A protein surface rich in lysine and other polar side chains is awkward to bind: its groups are flexible and well hydrated, and a partner must repay the cost of every water molecule it displaces. Such a surface is the subject here, on the ribosomal protein S18 acetylase RimI from Bacilli, and the binder is a helical miniprotein of 93 residues. All structures and binding outcomes below are computed predictions, and none has been measured.

Target sequence: MNMRACMESDLEVCSDIFVNVFCEEPWNEAWTPETALKYLKDYYHTPGFTGILAAENQDIIGFIFGVKRRWWSGDEFFINEMCVRSDKQSKGVGKQLMHYLLKTTDAETISLLTDRGLPAETFYKRNGFNEIERLMFLSREV

Starting binder sequence: HLDEERVVRVMRKALIELLRSGKAEGPTEEERKALLAVLEDPGISDEEMIAFFKEMLDETPSPLAQASDAVDESPEYSEEEKDAVNLFFRLSA

Modelled complex:
Amino acid sequence: MNMRACMESDLEVCSDIFVNVFCEEPWNEAWTPETALKYLKDYYHTPGFTGILAAENQDIIGFIFGVKRRWWSGDEFFINEMCVRSDKQSKGVGKQLMHYLLKTTDAETISLLTDRGLPAETFYKRNGFNEIERLMFLSREV
Amino acid sequence: HLDEERVVRVMRKALIELLRSGKAEGPTEEERKALLAVLEDPGISDEEMIAFFKEMLDETPSPLAQASDAVDESPEYSEEEKDAVNLFFRLSA
Repeated sequence: MNMRACMESDLEVCSDIFVNVFCEEPWNEAWTPETALKYLKDYYHTPGFTGILAAENQDIIGFIFGVKRRWWSGDEFFINEMCVRSDKQSKGVGKQLMHYLLKTTDAETISLLTDRGLPAETFYKRNGFNEIERLMFLSREV
Repeated sequence: HLDEERVVRVMRKALIELLRSGKAEGPTEEERKALLAVLEDPGISDEEMIAFFKEMLDETPSPLAQASDAVDESPEYSEEEKDAVNLFFRLSA
């Protein structure tokens, strides 16, 4: 297993992994390969994008996609998506992706949004993430 | 602050179990035997074992990361034991 930067040519495989993971329980998201690819391409082309891939023998087995933000209080890295291929889960891949991100980032903080009560919440809390109680995530229909 | 004794006790046990099961991804048979020889040596101090774990974490695939996932998923370990191991991973980045 090795870590490397995501290139645009990797996005088709990343989108297949993404669909396979997030269309299943507990997320049950209604992605197609085509909608997932467009979604990931939009992040890839966002200024400040960084993608980290975990690969075994050239096979992509997991990734972290994020976008760096040059905030007034210091640079922040916002994780847009983090995903481990279903057959490689519970084998340390997520921890090694996070370890690599922490070693290589020049950002002062790493931030994300995740669902309460799903497996990712436990993963991130065990990796030192804490809820920011002063902030609210707000939405409305248009 | 890291509780080195707790980290060593928990991770040493989890790594030995993983390696003896034959389910660890990455190490060759020779590497597995060498790892077990170090892990099972009662003469290695907690400080030396922590240094050994830090070297192992930088290897890919990492048996240490695999064992840590096994610890997180096991009811055998207390929340304090899981927290100590995960703090080690955070501080080693």

Each variant is made from, and compared with, the best design so far, called the template. Mutations always refer to the binder, and target residues are identified as such. The first template is the starting design, which cannot be placed on RimI with confidence, so its residues have no assignable contacts.

P61F replaces a proline in helix 4 of the binder with a large aromatic residue. Scoring P61F suggests poorer predicted binding to the target. The variant has no reliable pose either, so the loss of proline's backbone constraint cannot be told apart from the effect of added bulk.

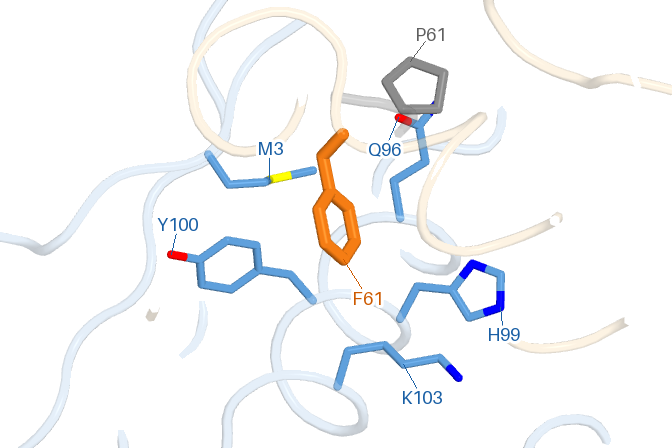
P61F with the two binders superposed, showing the old side chain in gray, the new one in orange and target M3, Q96, H99, Y100 and K103 in blue. Each close-up shows one of several predicted models, with close polar atoms joined by dashes; the text counts only contacts that most of the models share.

S62N, A65V and Q66Y together put an amide, a branched aliphatic group and a phenol into helix 4, at positions with no known partners. The modelled variant probably binds the target worse. Its placement remains uncertain, and no single mutation can be blamed.

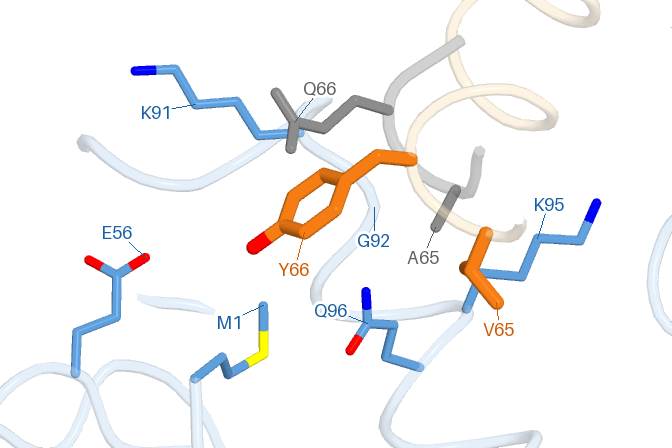
A65V and Q66Y with target M1, E56, K91, G92, K95 and Q96.

N86D turns a neutral amide in helix 5 into a carboxylate of nearly the same shape. With N86D in place, the binder is predicted, plausibly, to bind the target worse. No dependable interface emerges, so a negative charge here is evidently not enough to dock the binder.

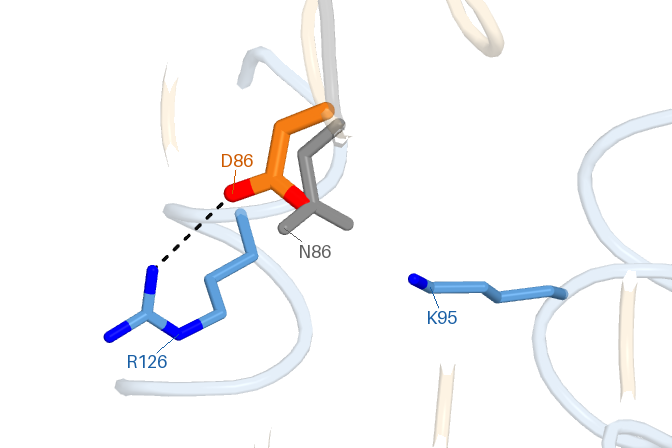
N86D with target K95 and R126.

E25D shortens an acidic loop residue, while S62Y and E73H introduce rings into helix 4. In the calculations, the combination appears to compromise binding. The complex is still poorly defined, leaving the changes in size and charge unresolved.

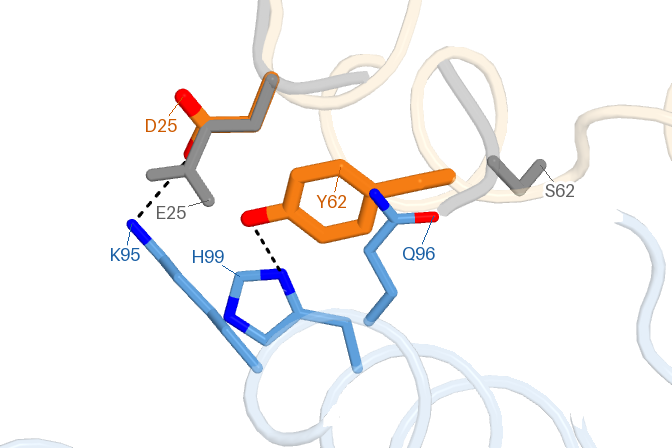
S62Y and E25D on superposed binders, with target K95, Q96 and H99.

D69L exchanges an acid in helix 4 for a hydrophobic residue that generally favors helices. Checked in silico, it looks like a downgrade in predicted binding. There are no trustworthy contacts to explain why.

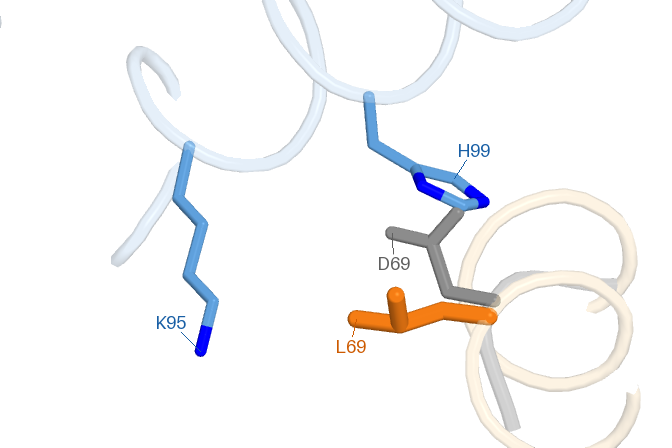
D69L on superposed binders, with target K95 and H99.

T60F replaces a small polar residue in the loop just before helix 4. Scoring T60F suggests weaker computed binding. As with P61F next door, an added aromatic ring yields no settled pose, and the cause of the decline is unclear.

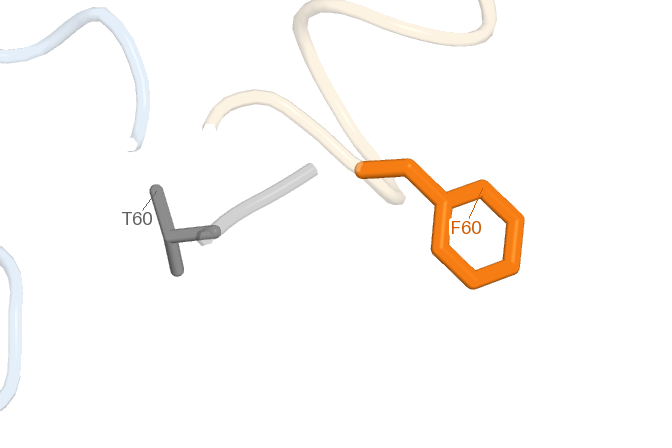
T60F on superposed binders, with no target residue near enough to draw.

A93D adds a carboxylate side chain at the binder's C-terminal residue. The A93D variant probably binds the target worse, according to the prediction. Its position on RimI is too uncertain to support a structural explanation.

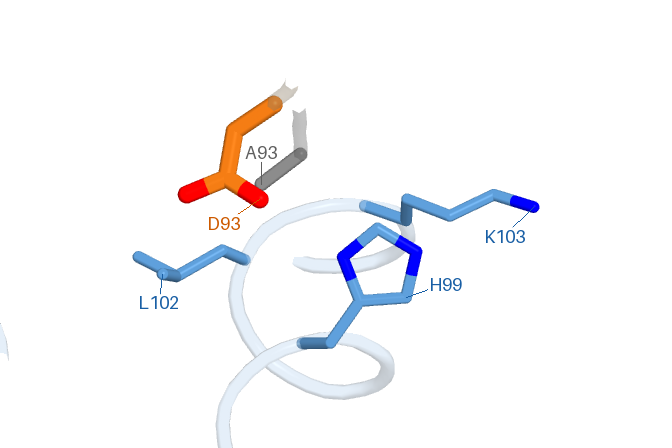
A93D with target H99, L102 and K103.

S62E replaces the short hydroxyl side chain in helix 4 with a long, flexible acid. With this mutation in place, the modelled binder plausibly binds less well. No partner can be assigned to the glutamate, and the starting design remains the template.

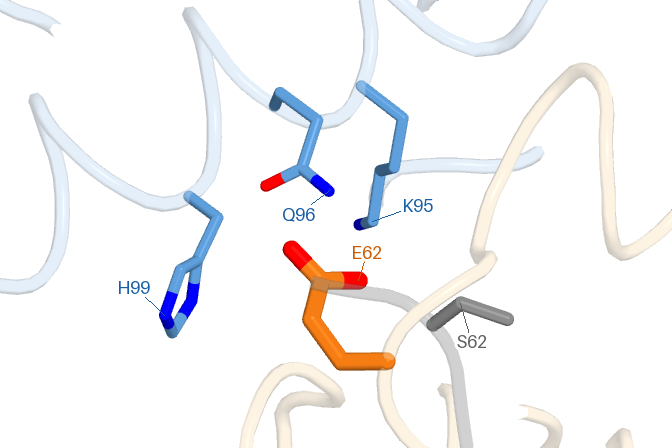
S62E on superposed binders, with target K95, Q96 and H99.

S62D replaces the same serine with an acid one methylene shorter. In the calculations, S62D appears to boost binding, and the variant becomes the template. The binder now has a credible pose, in which D62 forms hydrogen bonds with the backbone of target M1 and with target Q96. Charge alone seems insufficient, since glutamate does not help; more likely the shorter side chain holds its carboxylate at the proper distance with less freedom to lose. The earlier asparagine and tyrosine variants are consistent with this, although both carry other mutations.

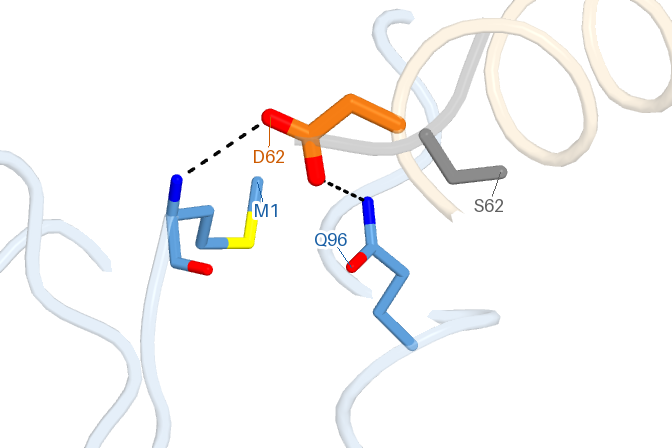
S62D with target M1 and Q96.

A93I enlarges the terminal alanine, which in the new template rests against target L102. Checked in silico, it looks like a major downgrade in predicted binding. The binder can no longer be placed reliably. Although isoleucine would seem a natural partner for leucine, this contact may have room only for a small side chain, a reading that also fits A93D.

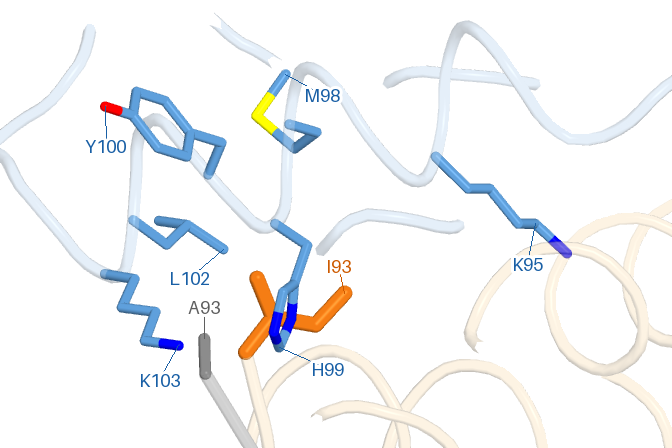
A93I overlaid on the template pose, with target residues including M98, H99, L102 and K103.

N86Q lengthens the helix 5 asparagine that hydrogen-bonds to target K95 and lies against target R126. Scoring N86Q suggests far poorer predicted binding, and the pose becomes indeterminate. Because the amide is retained, its reach is the likely problem. Together with N86D, this suggests that both the length and the neutral amide of asparagine matter.

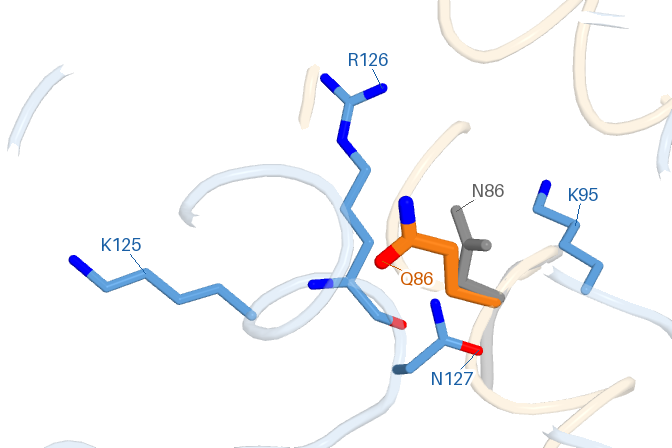
N86Q overlaid on the template pose, with target K95, K125, R126 and N127.

E73T alters a helix 4 glutamate that touches target S90 and forms a hydrogen bond with it. The modelled E73T variant probably binds the target worse. Its interface is undefined, but threonine may be too short to keep that bond, and its β-branched side chain is generally less suited to a helix.

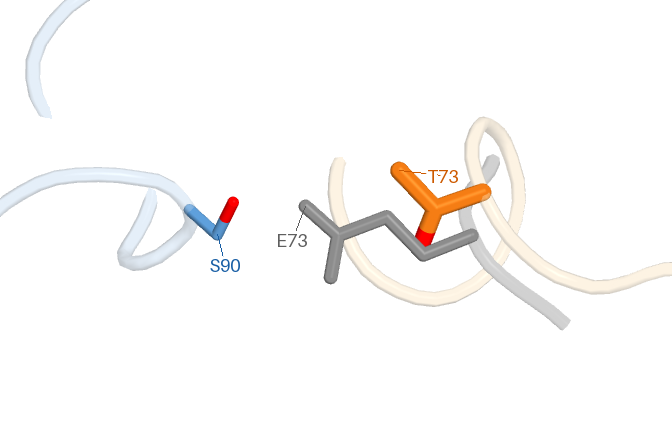
E73T with target S90.

S92Y places a large aromatic residue at the end of helix 5, where serine only grazes target H99. With S92Y in place, the binder is expected, plausibly, to bind much worse. No reliable pose survives. The serine's slight contact does not account for so large a loss, but it cautions against treating a lightly engaged position as free space.

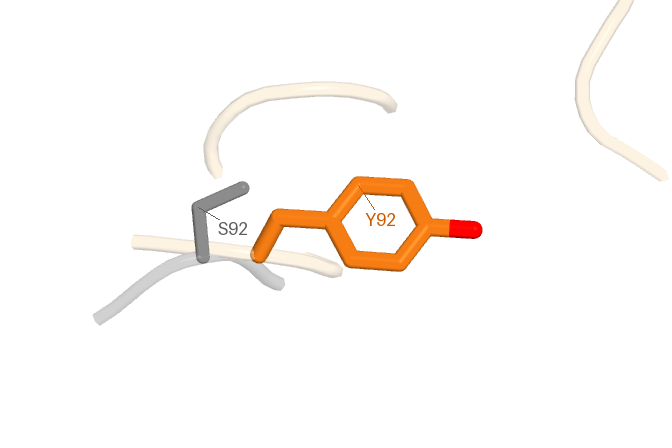
S92Y, with no target residue within drawing distance.

A65F enlarges a helix 4 alanine that sits against target G92 and Q96. In the calculations, A65F appears to boost binding greatly, and it joins S62D in the template. F65 keeps both contacts and extends to target K95 and H99. Glycine leaves an opening on a helix surface, and the ring probably covers it while burying the neighboring side chains' carbon atoms.

The interface also adjusts elsewhere. Binder D69 now meets target G92 but loses its salt bridge to target K95, and binder K82 comes against target R126. Binder P61 and S68 draw away from target Q96 and K95, respectively. The added packing apparently outweighs these losses.

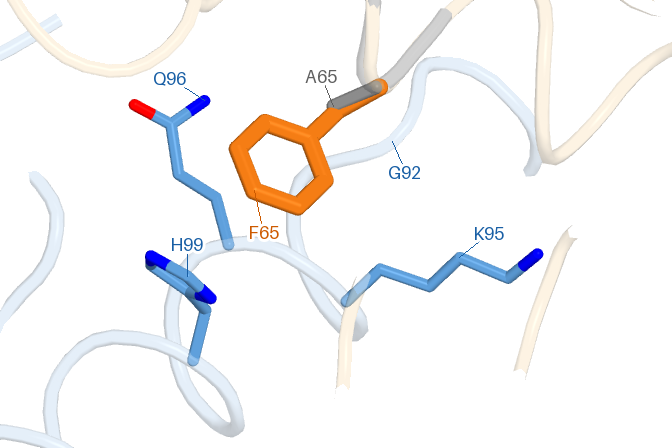
A65F with target G92, K95, Q96 and H99.

N86Q recurs on this template, where the asparagine still bonds to target K95 and contacts target R126. Checked in silico, it again looks like a severe downgrade in predicted binding. The pose is lost despite F65, which strengthens the inference that position 86 has a strict geometric requirement.

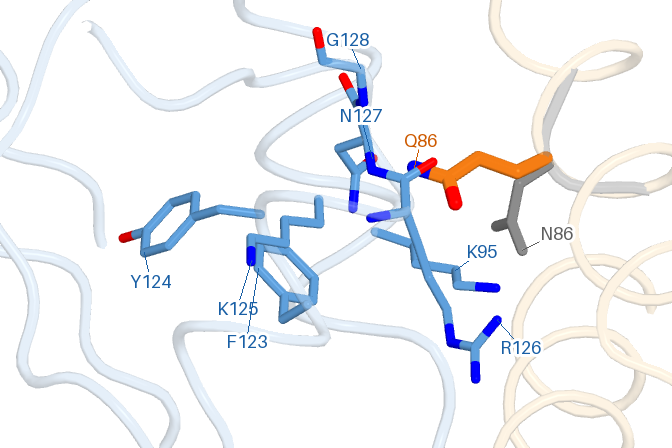
N86Q overlaid on the F65 template pose, with target K95 and the segment from F123 to G128.

K82Q removes the charge from a helix 5 lysine that lies against target R126, close to its like charge. Scoring K82Q suggests much poorer computed binding, with no dependable placement. Relief of repulsion would predict the opposite. The lysine's long aliphatic stem may supply useful packing, or its charge may organize nearby acids on the binder, but the contacts do not settle the question.

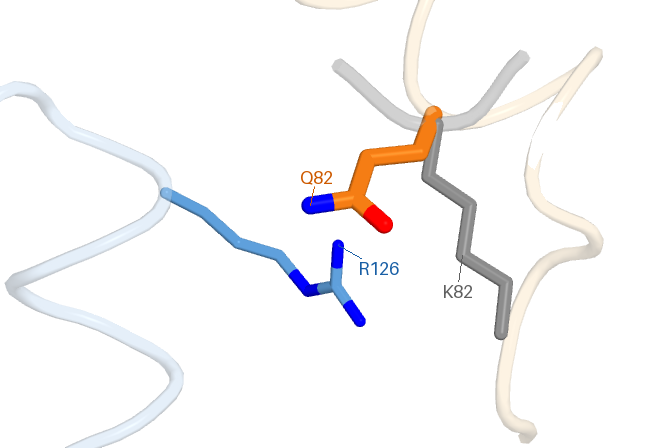
K82Q overlaid on the template pose, with target R126.

D69Q and E73D in helix 4 are combined with R90L in helix 5. In the template, D69 touches target S90 and G92 and hydrogen-bonds to the backbone of target K91 and G92, while E73 bonds to target S90. R90 bonds to the backbone of target R126 and lies along target N127 and G128. The modelled triple variant probably binds the target better, and all three mutations are kept.

Q69 now spreads over target S90, K91, G92 and K95, D73 only brushes target S90, and L90 rests on target N127. Binder S68 also regains contact with target K95. The hydrogen bonds of all three old residues are gone, so broader packing at position 69 or a lower cost of desolvating charges may compensate. No mutation is isolated, and any one could be a liability carried by the others.

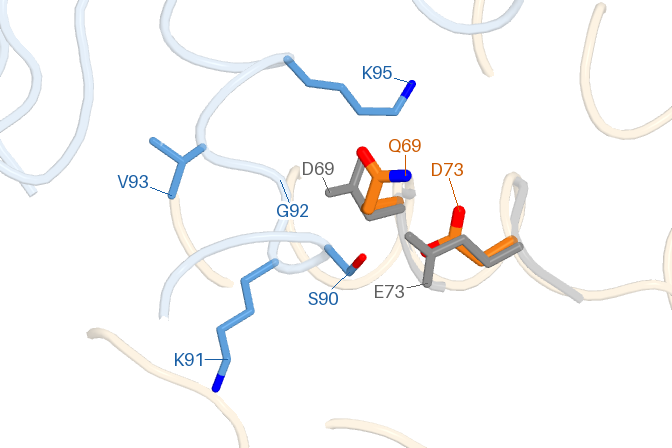
D69Q and E73D with target S90, K91, G92, V93 and K95.

This variant is the best design overall. It carries S62D, A65F, D69Q, E73D and R90L, has a confidently modelled interface, and is predicted to bind far better than the starting design.

Final binder sequence: HLDEERVVRVMRKALIELLRSGKAEGPTEEERKALLAVLEDPGISDEEMIAFFKEMLDETPDPLFQASQAVDDSPEYSEEEKDAVNLFFLLSA

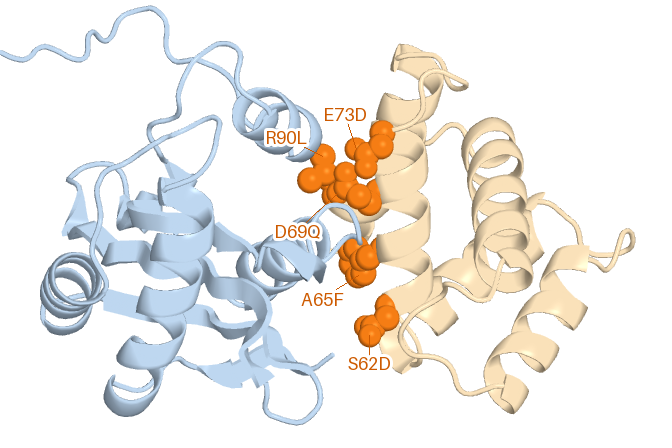
The final complex, with the target in pale blue, the binder in pale orange and the side chains that differ from the start as orange spheres.

The predictions favor a binder that lays helix 4 along the target stretch from S90 to H99. The best-supported features are a short acid at position 62, bonding to target M1 and Q96 despite the nearby target E56, and a phenylalanine at 65, covering target G92, K95, Q96 and H99. Glutamine at 69, aspartate at 73 and leucine at 90 are favored only as a set. On helix 5, the preferred residues are asparagine at 86, between target K95 and R126, and lysine at 82, with a small alanine at the terminal position 93 against target L102.

Acids inherited from the starting design complement the basic surface in the final model, although none is tested alone. Binder E25 forms salt bridges with target K88 and K91, D72 with target K95 and R126, and E79 with target R126. The predictions disfavor lengthening the side chain at 62 or 86 by even one methylene, adding bulk at 92 or 93, placing threonine at 73, and exchanging K82 for glutamine merely because it sits near an arginine. They favor precisely sized polar groups around an aromatic ring placed where the target helix leaves room for it.